User: The target is Antitoxin Xre/MbcA/ParS-like toxin-binding domain-containing protein, from Burkholderiaceae.

Target sequence: MTSSDVNPLDTLASDACDLYTALQDTGHRAMDALRAMDPEVVEELLATFESEDRAAGWLISRTIGFGGHSALDLLAQRKREQVMDVIHHLRYGFCA

Starting minibinder: SESARSFLRMLRRFERNARRMMRRVEASEDDPAAAAEARRELRTYIAYMSDIFRQMLLQELLEEARRA

A model of the two together, with the target as the first chain:
């Protein structure tokens, strides 16, 4: 009990979980900001993922379609159309 | 639950899209360039789906680790 209570792997696992939670919270804050700045992107995300949580998680996740960058990274760089292309691909199965 | 229902709706959408892409591969069998393009699009779509499911699984496992 005492040894497992001070196990450095337990602390590192807890730290990792906290960081993942903070990243997910950042995704939710991004959804809120997008709702004010670009509601069409939010509408497309919700139509695709059917969940605020999943959309928020996708925004901050590194994505193959963006060369390992996140959709949030690209939106911050004003590369809206690249993000929308992938969202539409997911939603409809084609790029226009 | 609503969470489970919304997940199933998303999964069904992705499944329908993937099945449509598979039919495009089949319909392109007489045109190698079209078939190669259709296969690349299907592979890309499956990779997108796999990323999303890995993200969801990781979240679930981290939540269980927090509760334990």
């Amino acid at each position: 009990m005492t040894s497992s209570d001070v196990n450095p792997l337990d602390t590192l696992a807890s730290d990792a979980c906290d960081l993942y939670t903070a990243l997910q919270d950042t995704g939710h804050r991004a959804m809120d900001a997008l709702r004010a700045m670009d509601p069409e992107v939010v509408e497309e995300l919700l139509a695709t993922f059917e969940s605020e949580d999943r959309a928020a998680g996708w925004l901050i996740s590194r994505t193959i379609g963006f060369g390992g960058h996140s959709a949030l990274d690209l939106l911050a760089q004003r590369k809206r159309e690249q993000v929308m292309d992938v969202i539409h691909h997911l939603r409809y199965g084609f790029c226009a | 639950s609503e969470s489970a229902r919304s997940f199933l709706r998303m999964l069904r959408r992705f499944e329908r899209n993937a099945r449509r892409m598979m039919r495009r591969v089949e319909a392109s069998e007489d045109d190698p360039a079209a078939a190669a393009e259709a296969r690349r699009e299907l592979r890309t779509y499956i990779a997108y789906m796999s990323d999303i499911f890995r993200q969801m699984l990781l979240q679930e496992l981290l939540e269980e680790a927090r509760r334990a």

All structures and binding effects here are computed predictions, not experimental measurements.

True or false: M10V+Q55L would cost the binder some of its binding to the target.

Advisor: True, predicted binding falls. The substitutions sit in the binder's first and second helices, respectively. Neither design can be placed reliably on the target, so contacts cannot explain the loss. The start remains the running best.

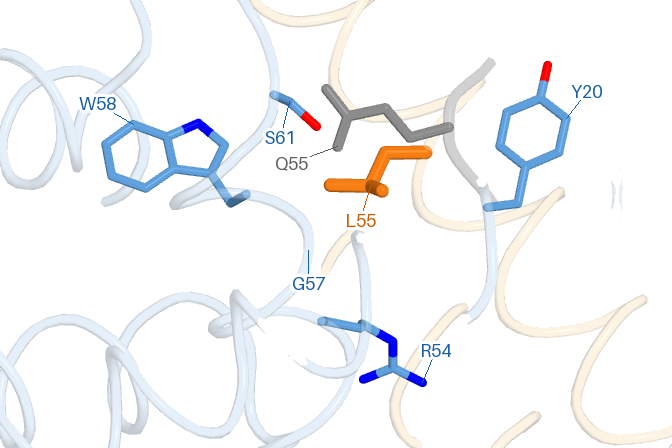
Binder Q55L, with the old side chain gray, the new one orange, and target residues including G57 and W58 blue. Only one of the repeated predictions is pictured each time, with dashes for its possible hydrogen bonds; the discussion ignores those that don't recur across predictions.

User: Does binding get worse or better with R13Y+A47W+Q59V?

Advisor: Worse, the predictions suggest. The first helix trades a charge for an aromatic ring and the second becomes more hydrophobic, but the binding geometry stays uncertain, leaving the cause unknown.

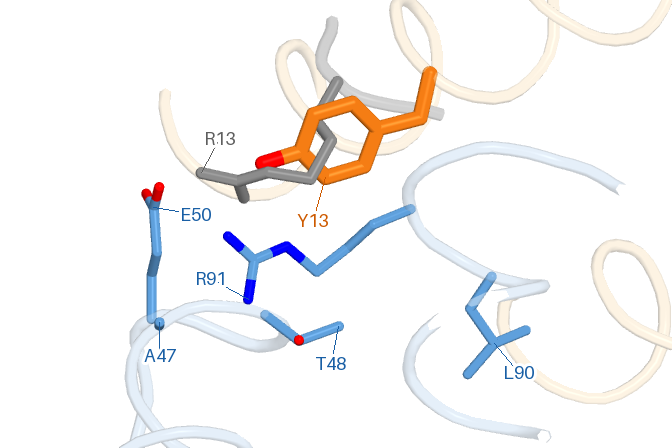
Binder R13Y with target A47, T48 and E50.

User: I52T: keep or toss, binding-wise?

Advisor: Toss; computed binding worsens. A smaller, more polar side chain replaces isoleucine in the second helix, still with no dependable interface to interpret.

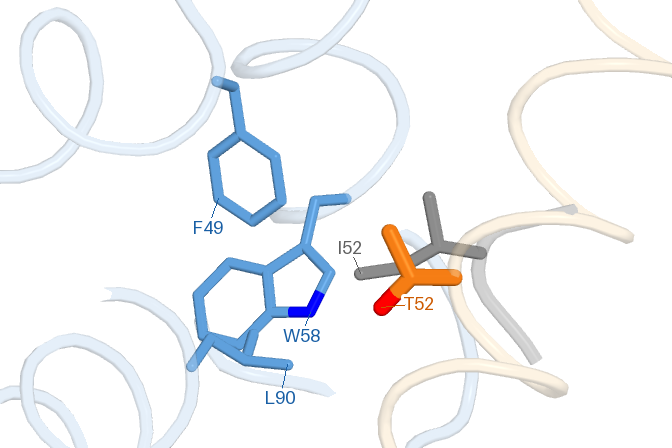
Binder I52T with target F49, W58 and L90.

User: True or false: M21Q+R24H+Q55L would cost the binder some binding.

Advisor: False; predicted binding improves greatly, and this becomes the running best. The binder now adopts a well-defined position. In its first helix, Q21 grazes target F94 and C95, while H24 rests against target C95. In its second, L55 lies against target G57 and W58, a surface that plausibly suits leucine better than polar glutamine. No substitution can take sole credit, and Q55L also appears in the losing first step.

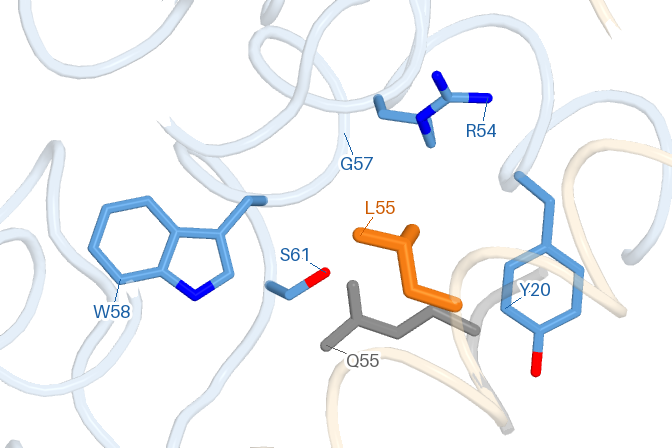
Binder Q55L with target G57, W58 and S61.

User: Can you tell me whether binding gets worse or better with Y48W?

Advisor: Better, by prediction, so it joins the running best. In the second helix, tyrosine contacts target G65, V86, L90 and F94; tryptophan exchanges the G65 contact for target H89. Its larger ring may cover this mostly hydrophobic patch more fully. Elsewhere, binder F14 shifts from target L90 to T48, binder T44 leaves target F94, and binder S6 loses a hydrogen bond to the target's E50 backbone.

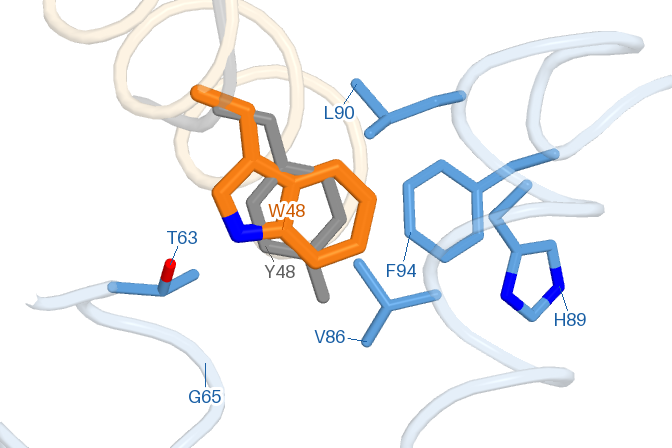
Binder Y48W with target V86, H89, L90 and F94.

User: W48L+I52T+M56F: keep or toss?

Advisor: Toss; modelled binding worsens sharply. Binder L48 meets only target I64, abandoning the tryptophan's patch. Binder T52 keeps target F49 but loses L90. Binder F56 adds target F49 and W58 to methionine's contact with R54. Shrinking the side chains at 48 and 52 may hollow out the interface, though this step cannot separate the effects.

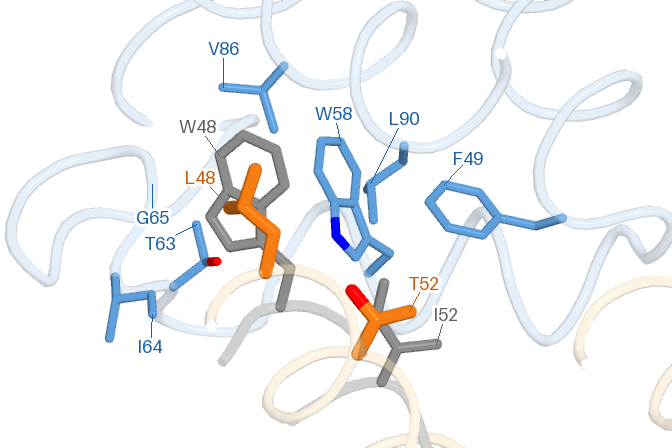
Binder W48L+I52T with target F49, I64, V86 and L90.

User: True or false: I52L would weaken binding.

Advisor: False; predicted binding is about the same. Isoleucine touches target F49 and L90, whereas leucine touches F49 and W58. A hydrophobic side chain of equal size seems to serve similarly despite its different branching. The running best keeps I52.

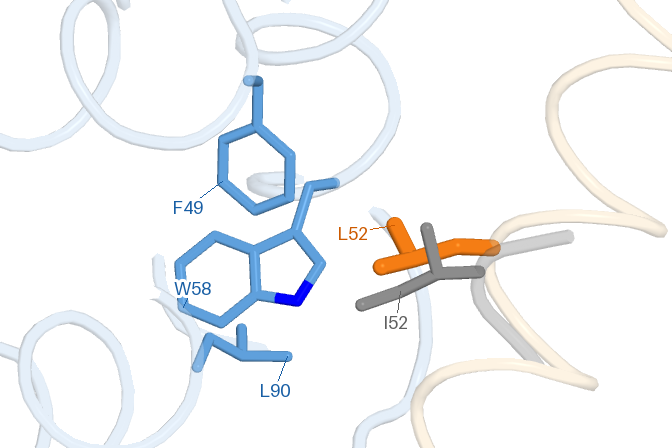
Binder I52L with target F49, W58 and L90.

User: Is binding worse or better with F7Y+R13H?

Advisor: Much worse, in the predictions, and the binder's placement becomes uncertain. In the running best's first helix, F7 only brushes target R54, but R13 forms a salt bridge with target E50 and a hydrogen bond to the target's T48 backbone. Histidine is shorter and mostly neutral, so it probably cannot replace those interactions, although F7Y may also contribute.

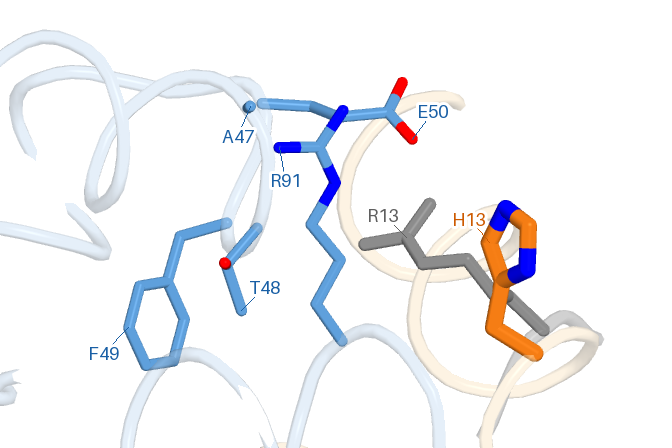
Binder R13H, overlaid on the earlier design's pose, with target A47, T48 and E50.

User: Q21H: keep or toss, binding-wise?

Advisor: Toss; expected binding drops steeply, and no reliable arrangement of the complex remains. Binder Q21 makes only glancing contact with target F94 and C95, so its contacts do not explain such a large effect.

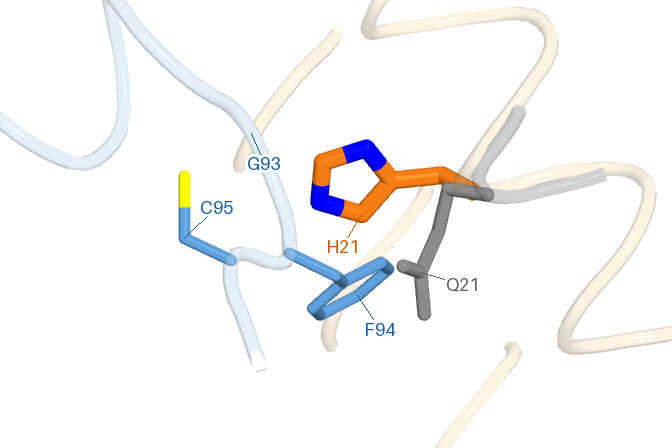
Binder Q21H with target G93, F94 and C95.

User: True or false: F14W would cost some binding.

Advisor: True, some predicted binding is lost. In the first helix, phenylalanine sits against target T48, while tryptophan only skims target T48 and L90. The bulkier ring may fit this spot less well, so the running best keeps F14.

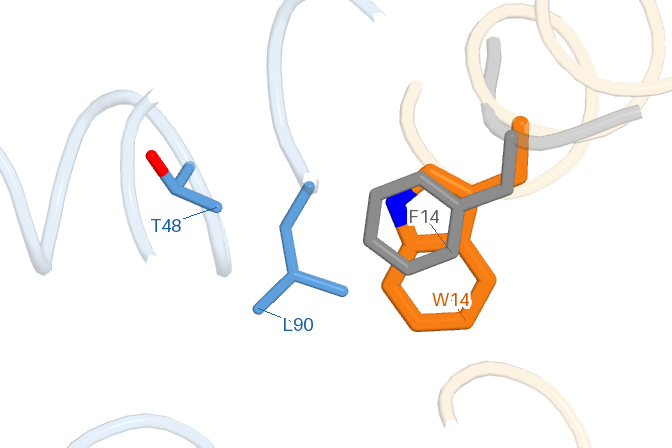
Binder F14W with target T48 and L90.

User: Does I52T make binding worse or better on the current running best?

Advisor: Far worse, as modelled. Threonine keeps isoleucine's contact with target F49 but loses L90. Binder W48 also loses target L90, and binder L55 loses target G57, despite new contacts elsewhere. Since leucine is tolerated, binder position 52 appears to need hydrophobic bulk, perhaps partly to support its neighbours.

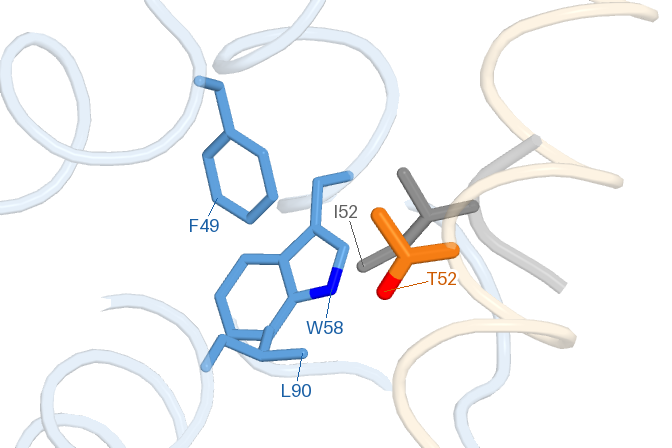
Binder I52T with target F49, W58 and L90.

User: S3D: keep or toss?

Advisor: Either; predicted binding hardly changes. Near the start of the first helix, serine and aspartate both barely reach target R54. The added negative charge may be too peripheral to pair usefully with that arginine. The running best keeps S3.

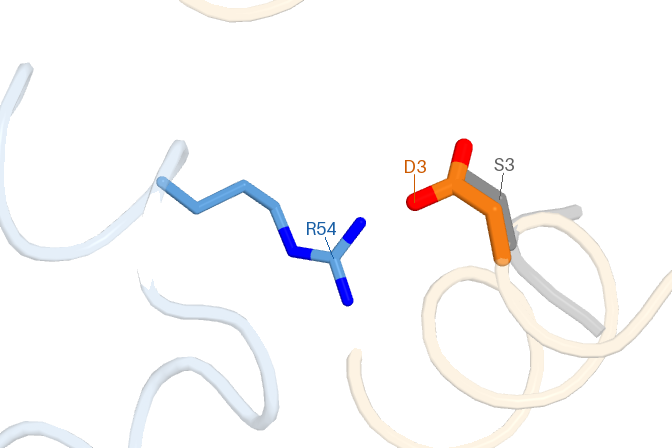
Binder S3D with target R54.

User: True or false: E41H would reduce binding.

Advisor: False; computed binding is essentially retained. Both side chains lean on target F94 from the second helix, suggesting that this contact does not need a negative charge. The running best keeps E41.

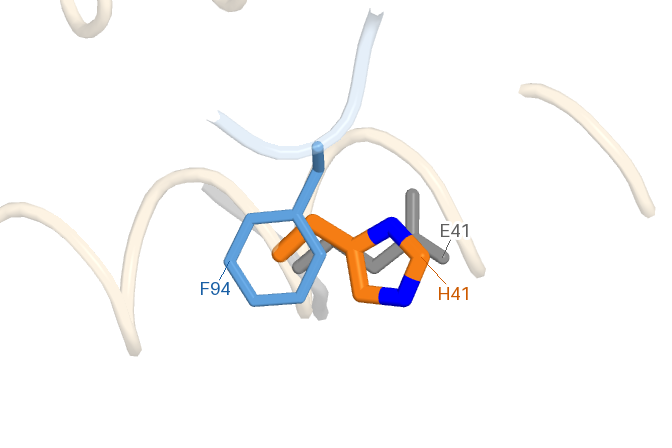
Binder E41H with target F94.

User: Can you tell me whether binding gets worse or better with F7L+D51S?

Advisor: Better, according to the predictions, and both enter the running best. Binder L7 settles against target R54, which phenylalanine only brushes; leucine may fit more easily along the arginine's hydrocarbon stem. In the second helix, D51S removes a charge and trades a faint contact with target I64 for one with R62.

Binder S6 regains its hydrogen bond to the target's E50 backbone, binder R9 meets that same glutamate, and binder L58 reaches target Y20, while binder F14 leaves target T48. Either substitution, or both, could drive the gain.

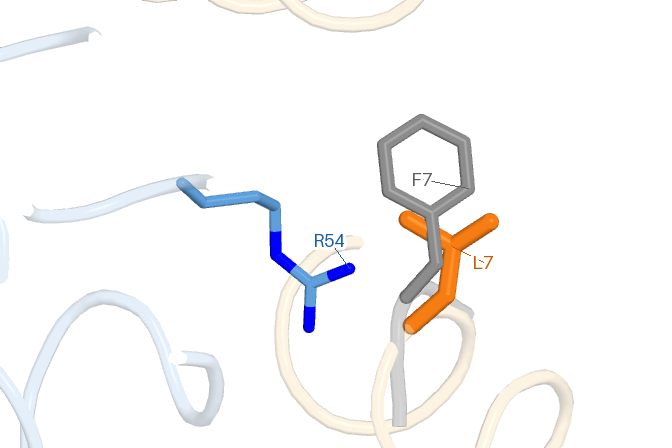
Binder F7L with target R54.

User: M56F: keep or toss, binding-wise?

Advisor: Toss; predicted binding worsens. From the second helix, phenylalanine preserves methionine's contact with target R54 and adds F49. However, binder S6 and R13 lose hydrogen bonds to the target backbone at E50 and A47, respectively, and binder R9 no longer nestles against target E50. The rigid ring may gain its contact by disturbing the first helix.

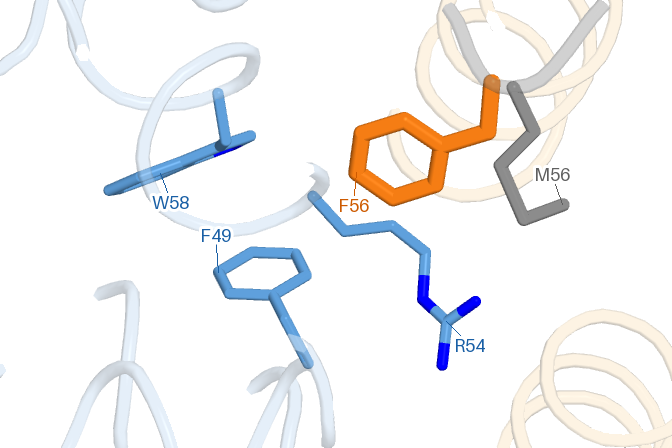
Binder M56F with target F49, R54 and W58.

User: True or false: Q21R+L55H+Q59N would cost the binder some binding.

Advisor: True; the predicted loss is large, and the binder can no longer be placed with confidence. In the running best, Q21 grazes target F94 and C95, L55 covers target G57 and W58, and Q59 hydrogen-bonds to target Q24 and the D53 backbone. Histidine may be too polar at 55 and asparagine too short at 59, but binder position 21 is also sensitive, so the blame cannot be assigned.

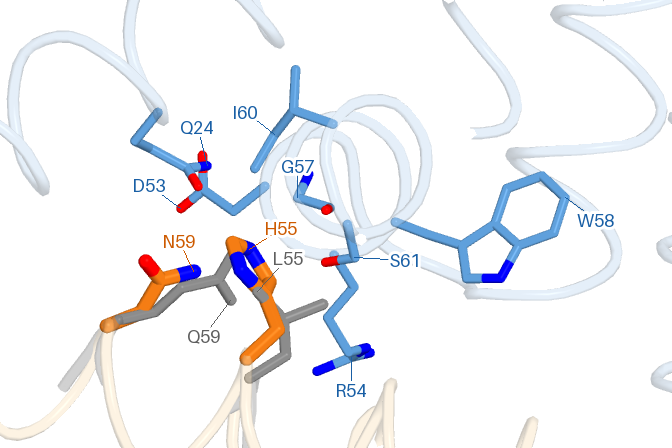
Binder L55H+Q59N with target Q24, D53, G57 and W58.

User: Is binding worse or better with M10V+W48L+M56F?

Advisor: Much worse, by prediction. Binder V10 touches target F49 and E50 instead of F49 and R54, and binder F56 again adds target F49. Binder L48 retains only target L90, giving up V86, H89, F94 and a hydrogen bond to the I64 backbone that leucine's side chain cannot make. Losing tryptophan plausibly matters, but M56F is unfavorable alone and M10V may contribute too.

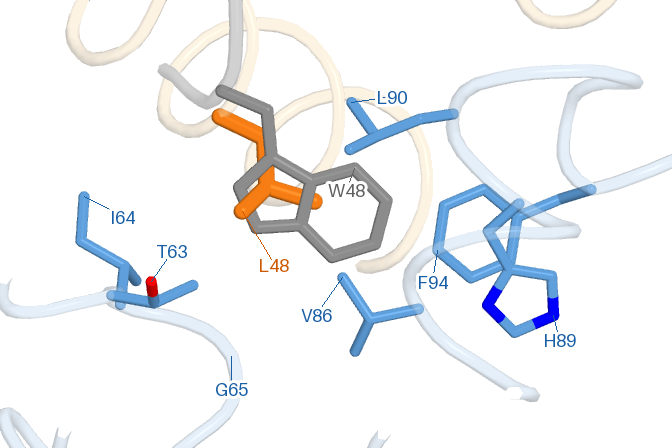
Binder W48L with target I64, V86, H89, L90 and F94.

User: E41D: keep or toss?

Advisor: Either; modelled binding is practically unaffected. The shorter aspartate still rests on target F94, as glutamate and histidine do, suggesting a permissive position. The running best keeps E41.

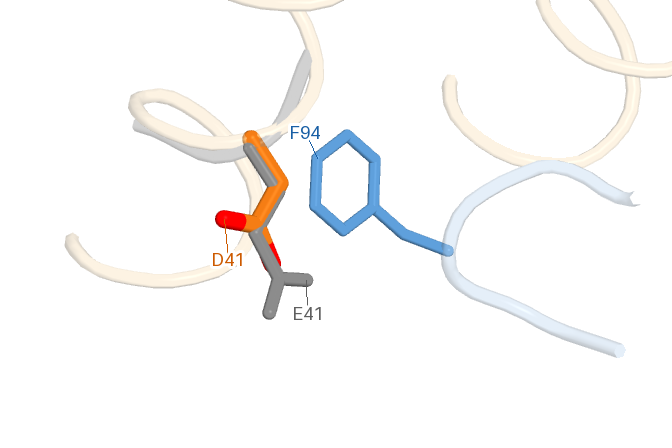
Binder E41D with target F94.

User: Which design is best overall?

Advisor: The one carrying F7L+M21Q+R24H+Y48W+D51S+Q55L. It is predicted to bind far better than the start, with a confidently modelled interface.

Its sequence: SESARSLLRMLRRFERNARRQMRHVEASEDDPAAAAEARRELRTYIAWMSSIFRLMLLQELLEEARRA

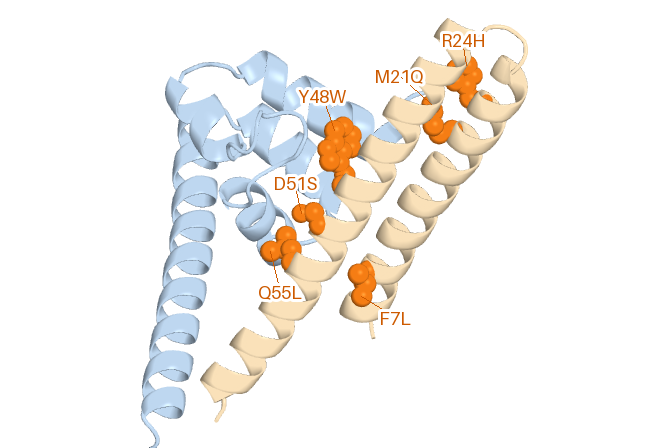
The whole final complex, with the target pale blue, the binder pale orange, and side chains that differ from the start as orange spheres.

User: What does this target want from a binder?

Advisor: The predictions favor a hydrophobic centre built mainly on the binder's second helix. Tryptophan at 48 spans target V86, H89, L90 and F94 while donating a hydrogen bond to the target backbone, and binder Y45 shares that patch. Isoleucine or leucine at 52 meets target F49, and leucine at 55 covers target G57 and W58. Binder L7, M10 and M56 supply nonaromatic, hydrophobic side chains around target R54.

Around that centre, the favored design uses polar side chains with enough reach. Binder R9 and R13 pair with target E50, binder S6, N17 and R20 hydrogen-bond to the target backbone, and binder Q59 links target Q24 and D53. Binder Q21 and H24 sit by target C95, and the glutamine is worth preserving despite its light contact. Binder positions 3 and 41 tolerate the substitutions tried.

In the binder, the predictions disfavor threonine at 52, histidine at 21, tryptophan at 14 and phenylalanine at 56. Replacing its M10, R13, L55 or Q59, or shrinking W48 to leucine, also looks risky, though that evidence comes only from combined substitutions.